# Mutational analysis of a minibinder against FlbT

The target was the flagellar biosynthesis repressor FlbT from an unclassified Devosia.

Target sequence: MTLRITLKPREQIYIGSARVSVDSESQTRINIDGELPVVREKDYLAADKAITTARKLYLVLQRAYLNNDFDSLSDEYFRLVGMMISTQPAAHTYITAINGKLAEQKLYAALREARTLVQFDEGLVSSGEEAPQWEGF

Starting binder sequence: MNKFEKELAEFYAKNPEIKEKYNEAKEEAKKNPEVRELYEKFQEIKKKAKNFKLYGQFLLLLLKIYEVLKKQ

Here is the predicted structure of the unmutated complex.
Amino acid sequence: MTLRITLKPREQIYIGSARVSVDSESQTRINIDGELPVVREKDYLAADKAITTARKLYLVLQRAYLNNDFDSLSDEYFRLVGMMISTQPAAHTYITAINGKLAEQKLYAALREARTLVQFDEGLVSSGEEAPQWEGF
Amino acid sequence: MNKFEKELAEFYAKNPEIKEKYNEAKEEAKKNPEVRELYEKFQEIKKKAKNFKLYGQFLLLLLKIYEVLKKQ
């Protein structure tokens, strides 16, 4: 499968364990052949910005997705989820959505659900409301 | 009985209070729509769990969420 990506000047993209950056002042198009995990710059959470429990959950799922290995991170995931439910019980609906994707082994979809959890935790969406357009971390 | 079912039976034998709480949540799902949704989502998860460790973690999380819904 070929993935075609248009990168803005200076935009970075994360592919598996690699960070790819454009060394040009112009827009750049790349083709990626394969099924490697990809995270665009605005969806990438740096470890030093993962200071809340919800962001730490996103970071764990981002690592699981980029490494294609949830099993090695599952203990930390469930520890963080337990903390999240204990301190923010209303988060349970978002956690249930994430768990549904994890059970299907759909790590990218789980990461997308975790983005919504972060938006909820940060006051950008209330229960029962549509999430606003995502602009990045 | 397969390995997964044997492990679950042994787990419940050692932890009857967890089995009891699960059965309580199952009965509450018959009359509480939020618990029903939680229970139904768990049935989907149960079908897809690869091993007992992962199943057990989802089960404990189900019961933690059930306790939240019960207090409402």

All structures and binding effects reported here were computed, and none was measured.

## 1. K6→R

The first candidate carried K6→R in helix 1 of the binder, where the lysine made no stable contact with the target. It was predicted to match the parent sequence, initially the starting binder, and was not retained. The arginine kept the positive charge and likewise stayed clear of the target.

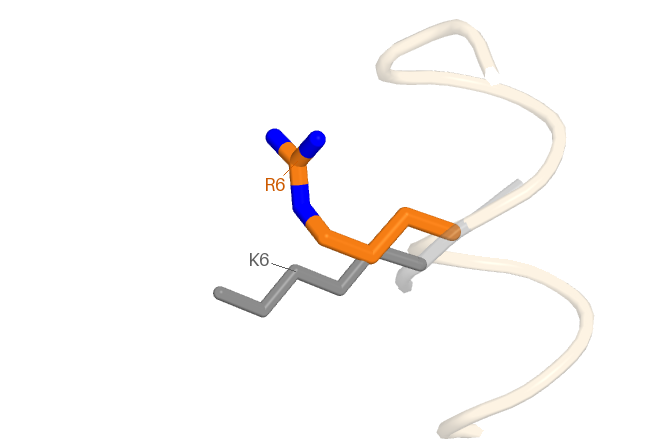
K6→R, with no target residue near enough to draw; close-ups show the old side chain in gray, the new one in orange and target residues in blue. Dashes in these pictures mark polar contacts in a single prediction; some don't hold up in repeat predictions, and the text doesn't count them.

## 2. E34→Q

Binder E34, in helix 3, had no persistent target contact. Under E34→Q, predicted affinity held steady, and the parent sequence was kept. The glutamine also formed no lasting contact. Elsewhere, binder K50 gained a salt bridge to target D71, without evident benefit.

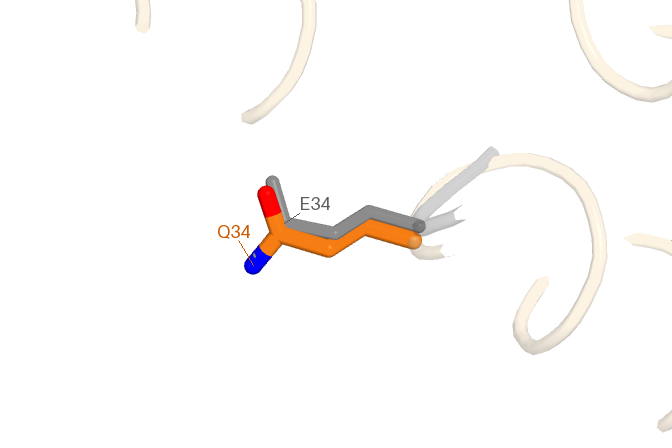
E34→Q, with no target residue close enough to draw.

## 3. F58→D

Binder F58, in helix 4, packed against target F78 and N99. Calculations indicated that F58→D strongly disfavored complex formation, and the mutation was rejected. No reliable binding pose emerged. Aspartate probably removed nonpolar packing while placing a charge where it would be costly to strip of water.

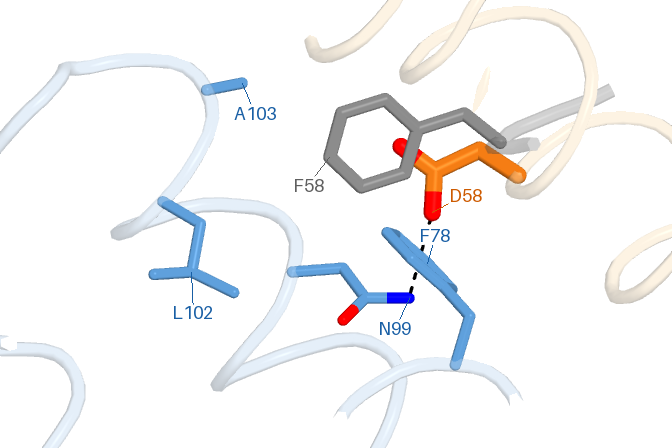
F58→D with target F78, N99, L102 and A103.

## 4. L69→R

Near the end of helix 4, binder L69 rested against target H92. Predicted binding after L69→R was far worse than that of the parent sequence, which was kept. The complex could not be modelled with confidence, so the arginine's contacts were unknown. A long, charged side chain may have been a poor substitute for a nonpolar surface against the histidine ring.

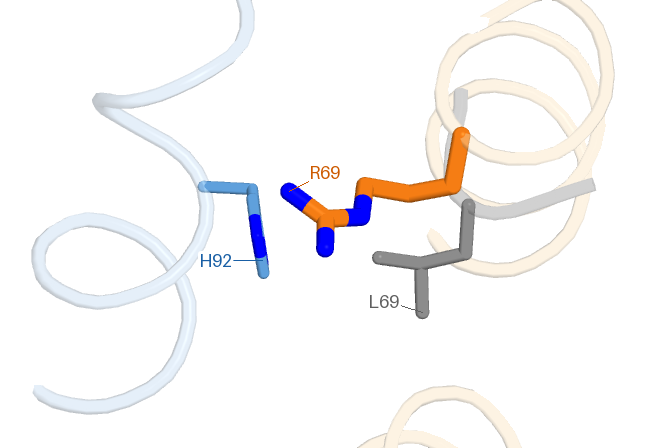
L69→R with target H92.

## 5. L54→G

Binder L54, early in helix 4, packed against target F78. The candidate carrying L54→G was predicted to underperform the parent sequence by a wide margin and was discarded. It yielded no dependable pose. Glycine has no side chain to pack and also tends to destabilize helices, and either effect could have contributed.

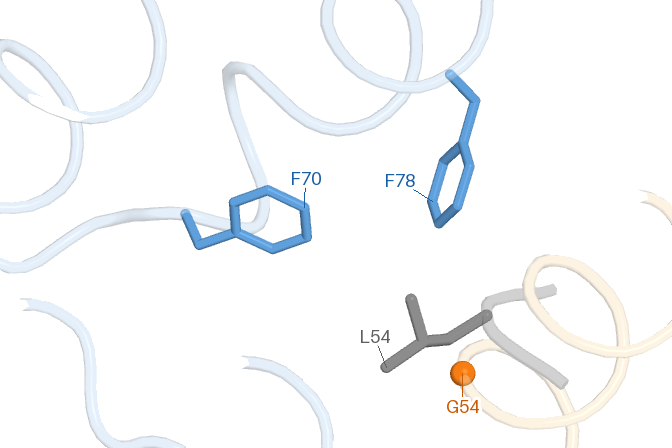
L54→G with target F70 and F78.

## 6. Q57→E

In helix 4, binder Q57 hydrogen-bonded to target D75 and lay against target F78. Under Q57→E, computed affinity was essentially unchanged, and the parent sequence stood. The glutamate still packed on F78 but brought a like charge close to D75, while binder L61 lost its contact with F78. This tolerance suggested that the hydrogen bond contributed little.

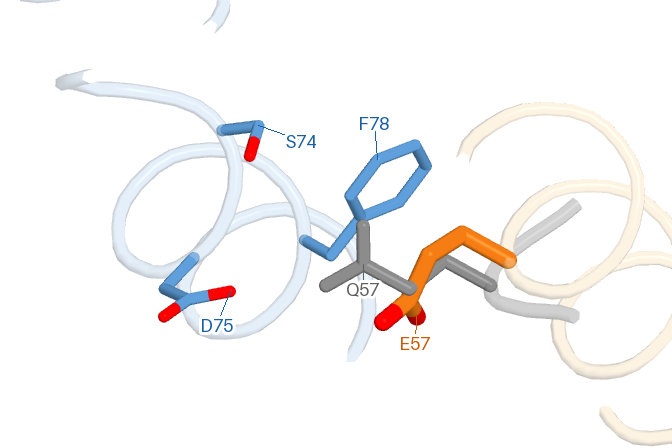
Q57→E with target S74, D75 and F78.

## 7. K48→I

Binder K48, in helix 3, packed against target A103 and E104. Calculations indicated that K48→I disfavored complex formation, so it was not adopted. The isoleucine touched the same residues, but binder K50 lost its packing against target Q105. Because the local contacts survived, the likelier cost was the removal of a positive charge beside the acidic E104.

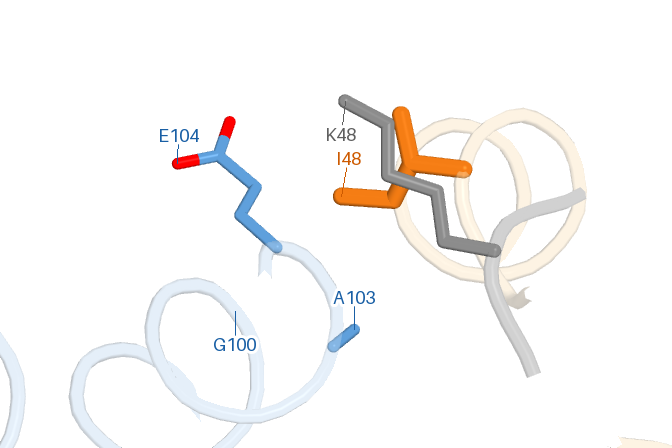
K48→I with target G100, A103 and E104.

## 8. L61→T

Midway along helix 4, binder L61 packed against target F78, V81 and I85. Predicted binding after L61→T was far better than that of the parent sequence, and this candidate became the new parent.

The threonine only grazed target F78, V81, I85, I95 and N99. Binder F58 gained packing against target L102, and binder K50 formed a salt bridge to target D71. Hydrogen bonds from binder Q57 to target D75 and from binder K64 to target S86 were lost. The contacts alone did not explain so large a gain, particularly as the same salt bridge had appeared in candidate 2 without benefit. Leucine may have been too bulky here, with the smaller threonine letting the helix settle more favorably.

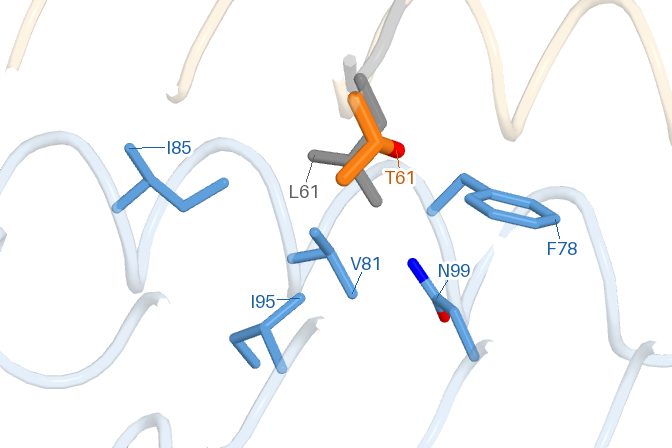
L61→T with target F78, V81, I85, I95 and N99.

## 9. Y39→F

Binder Y39, in helix 3, did not engage the target consistently. The candidate carrying Y39→F was predicted to bind about as well as the parent sequence, which was kept. The phenylalanine made no stable contact either, and the hydroxyl group appeared dispensable.

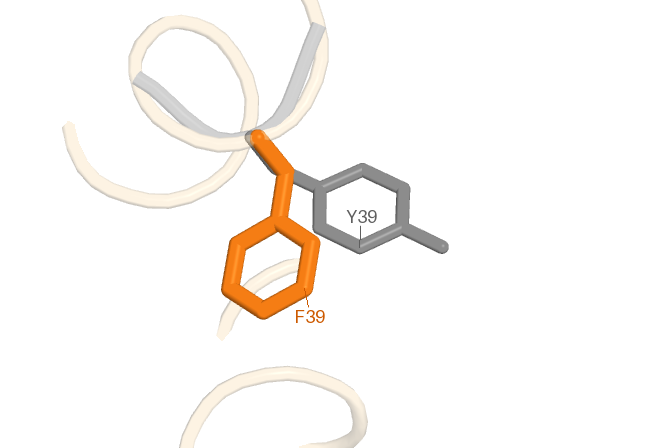
Y39→F, with no target residue within drawing range.

## 10. F58→Y

In the current parent sequence, binder F58 packed against target F78, N99, L102 and A103. Under F58→Y, predicted affinity held steady, and the mutation was not carried forward. The tyrosine retained packing on F78, N99 and A103 and hydrogen-bonded to the A103 backbone. It no longer packed on L102, however, and binder L54 lost contact with target F78. These changes may have offset one another. Unlike aspartate, tyrosine preserved a large, uncharged surface.

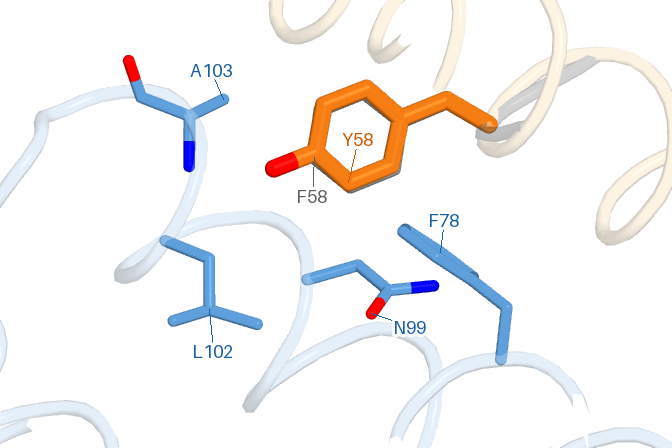
F58→Y with target F78, N99, L102 and A103.

## 11. N32→D

Binder N32 lay in a loop and had no lasting target contact. Calculations indicated that N32→D was neutral toward complex formation, leaving the parent sequence in place. The aspartate also stayed off the target, so its charge was probably too remote to matter.

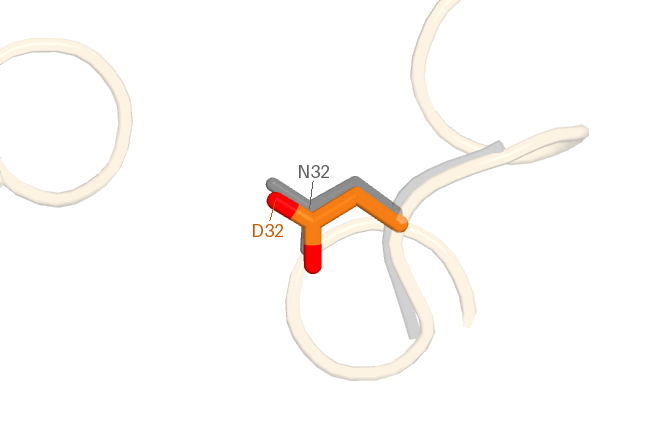
N32→D, with no target residue near enough to appear.

## 12. K41→R

Binder K41, in helix 3, leaned against target T96. Predicted binding after K41→R was on par with that of the parent sequence, which was retained. The arginine made the same contact, suggesting that either long, basic side chain could serve.

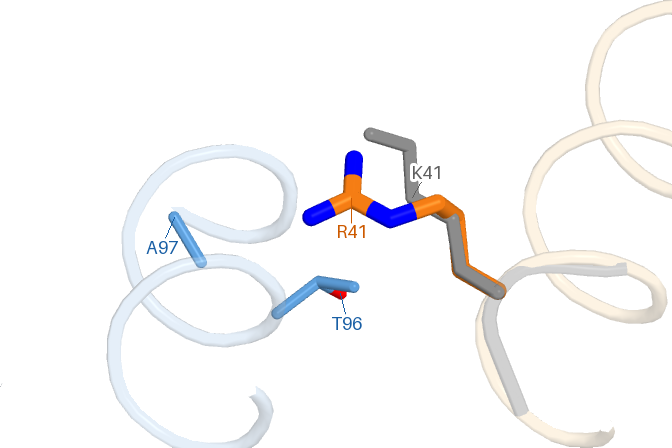
K41→R with target T96 and A97.

## 13. I45→N

Binder I45, in helix 3, packed against target N99, G100 and A103. The candidate carrying I45→N was predicted to outperform the parent sequence and replaced it, with T61 carried along.

The asparagine packed only against A103. Binder V68 gained contact with target I85, while binder F58 lost contact with target L102. No new hydrogen bond accounted for the improvement. A polar side chain may have suited the surface around N99 and G100 better than a branched hydrocarbon, or allowed a small shift in the binder's position.

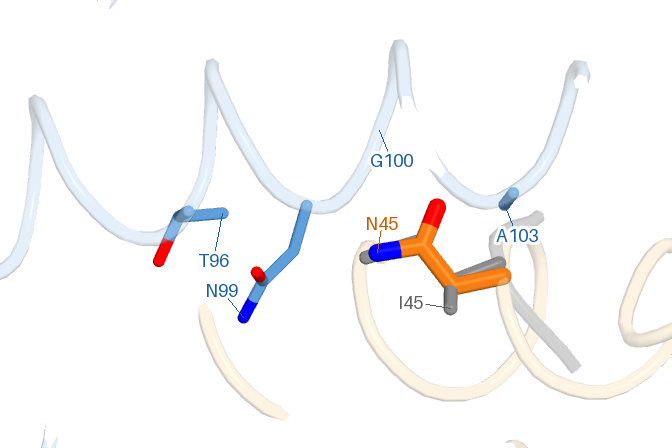
I45→N with target T96, N99, G100 and A103.

## 14. F58→L

Binder F58 now contacted target F78, N99 and A103. Under F58→L, computed affinity stayed about level, and the parent sequence was kept. The leucine packed only on N99, and binder N45 lost its contact with target A103. Together with the tyrosine and aspartate results, this suggested that position 58 needed an uncharged, largely hydrophobic side chain, though not necessarily an aromatic one.

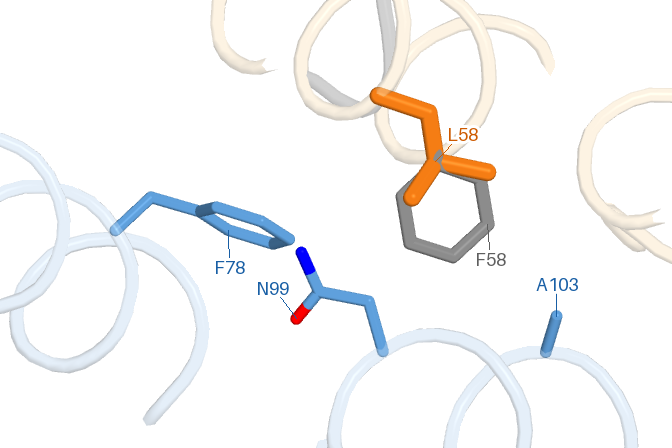
F58→L with target F78, N99 and A103.

## 15. K50→Y

Binder K50, in the loop between helices 3 and 4, formed a salt bridge with target D71. Calculations indicated that K50→Y neither favored nor disfavored complex formation, and it was not adopted. The tyrosine hydrogen-bonded to D71 and packed against both D71 and target Q105. Contacts from binder N45 to target A103 and from binder V68 to target I85 disappeared. The new interactions may have compensated for the losses, and the salt bridge appeared replaceable.

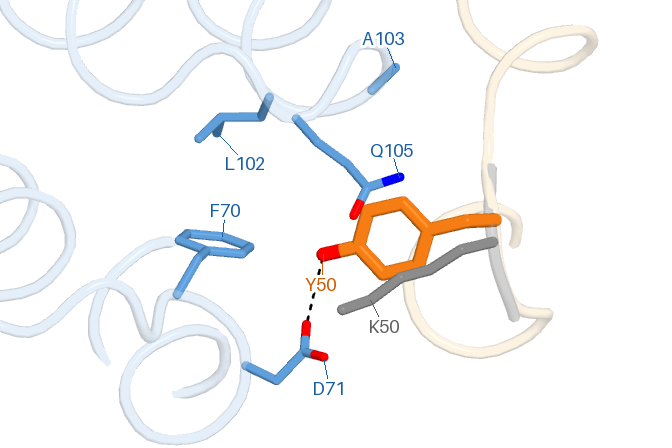
K50→Y with target F70, D71, L102, A103 and Q105.

## 16. L38→F

Binder L38, in helix 3, only brushed target T96. Predicted binding after L38→F was comparable to that of the parent sequence, which remained in place. The phenylalanine made glancing contact with target H92 instead, and binder K64 regained its hydrogen bond to target S86. The position was probably too peripheral for extra bulk to help.

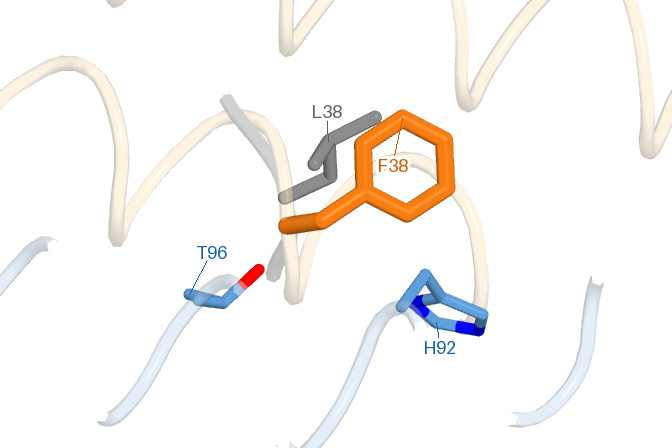
L38→F with target H92 and T96.

## 17. L69→F

Binder L69 still packed against target H92. The candidate carrying L69→F was predicted to match the parent sequence and was set aside. The phenylalanine preserved the H92 contact, although binder V68 lost its packing on target I85. Since arginine had fared much worse here, the site appeared to prefer a hydrophobic side chain while tolerating different shapes.

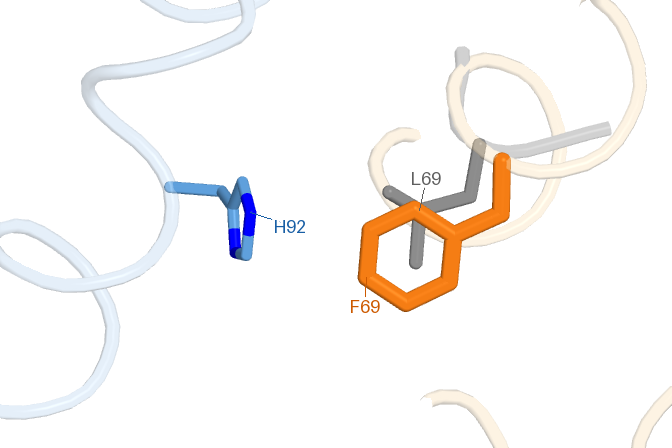
L69→F with target H92.

## 18. E34→Q

E34→Q was tested again in the current parent sequence, where binder E34 marginally contacted target H92. Predicted affinity again held steady, and the mutation was not retained. The glutamine touched H92 just as lightly, so the charge at this position seemed unimportant in both backgrounds.

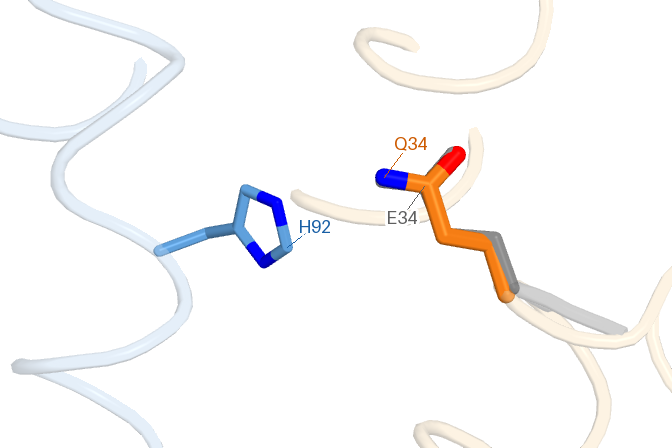
E34→Q with target H92.

## Final design and target preferences

The best design was candidate 13, which combined L61→T and I45→N. It was predicted to bind far better than the starting binder, and its interface was modelled with confidence.

Final binder sequence: MNKFEKELAEFYAKNPEIKEKYNEAKEEAKKNPEVRELYEKFQENKKKAKNFKLYGQFLLTLLKIYEVLKKQ

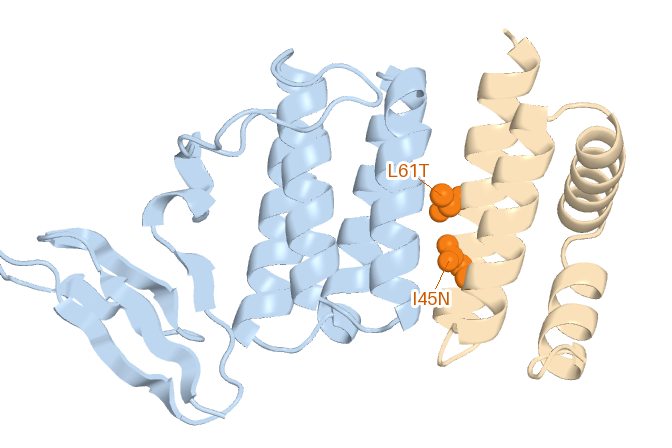
The final complex, with the target in pale blue, the binder in pale orange and side chains that differ from the start as orange spheres.

The predictions favored a binder whose helix 4 covered the target's nonpolar and aromatic side chains. Binder L54, Q57 and F58 packed on target F78, while binder I65, V68 and L69 together covered target I85, P89 and H92. Leucine suited position 54, phenylalanine, tyrosine or leucine suited position 58, and leucine or phenylalanine suited position 69. Positions 65 and 68 were not varied.

More hydrophobic bulk was not always preferred. The largest predicted gain came from a small threonine at binder position 61, and a further gain came from a polar asparagine at position 45, beside target A103. Each reduced direct packing, and each was the only replacement tested at its position.

Basic binder residues met the target's acidic groups, with K48 pairing with E104, K50 with D71 and K53 with D75. Of these, the predictions supported keeping lysine at 48 and allowed tyrosine at 50, while 53 went untested. Lysine and arginine served equally at binder position 41, against target T96, and mutations at 6, 32, 34, 38 and 39 had little computed effect. The changes to avoid, according to the predictions, were aspartate at 58, arginine at 69, glycine at 54 and, less severely, isoleucine at 48.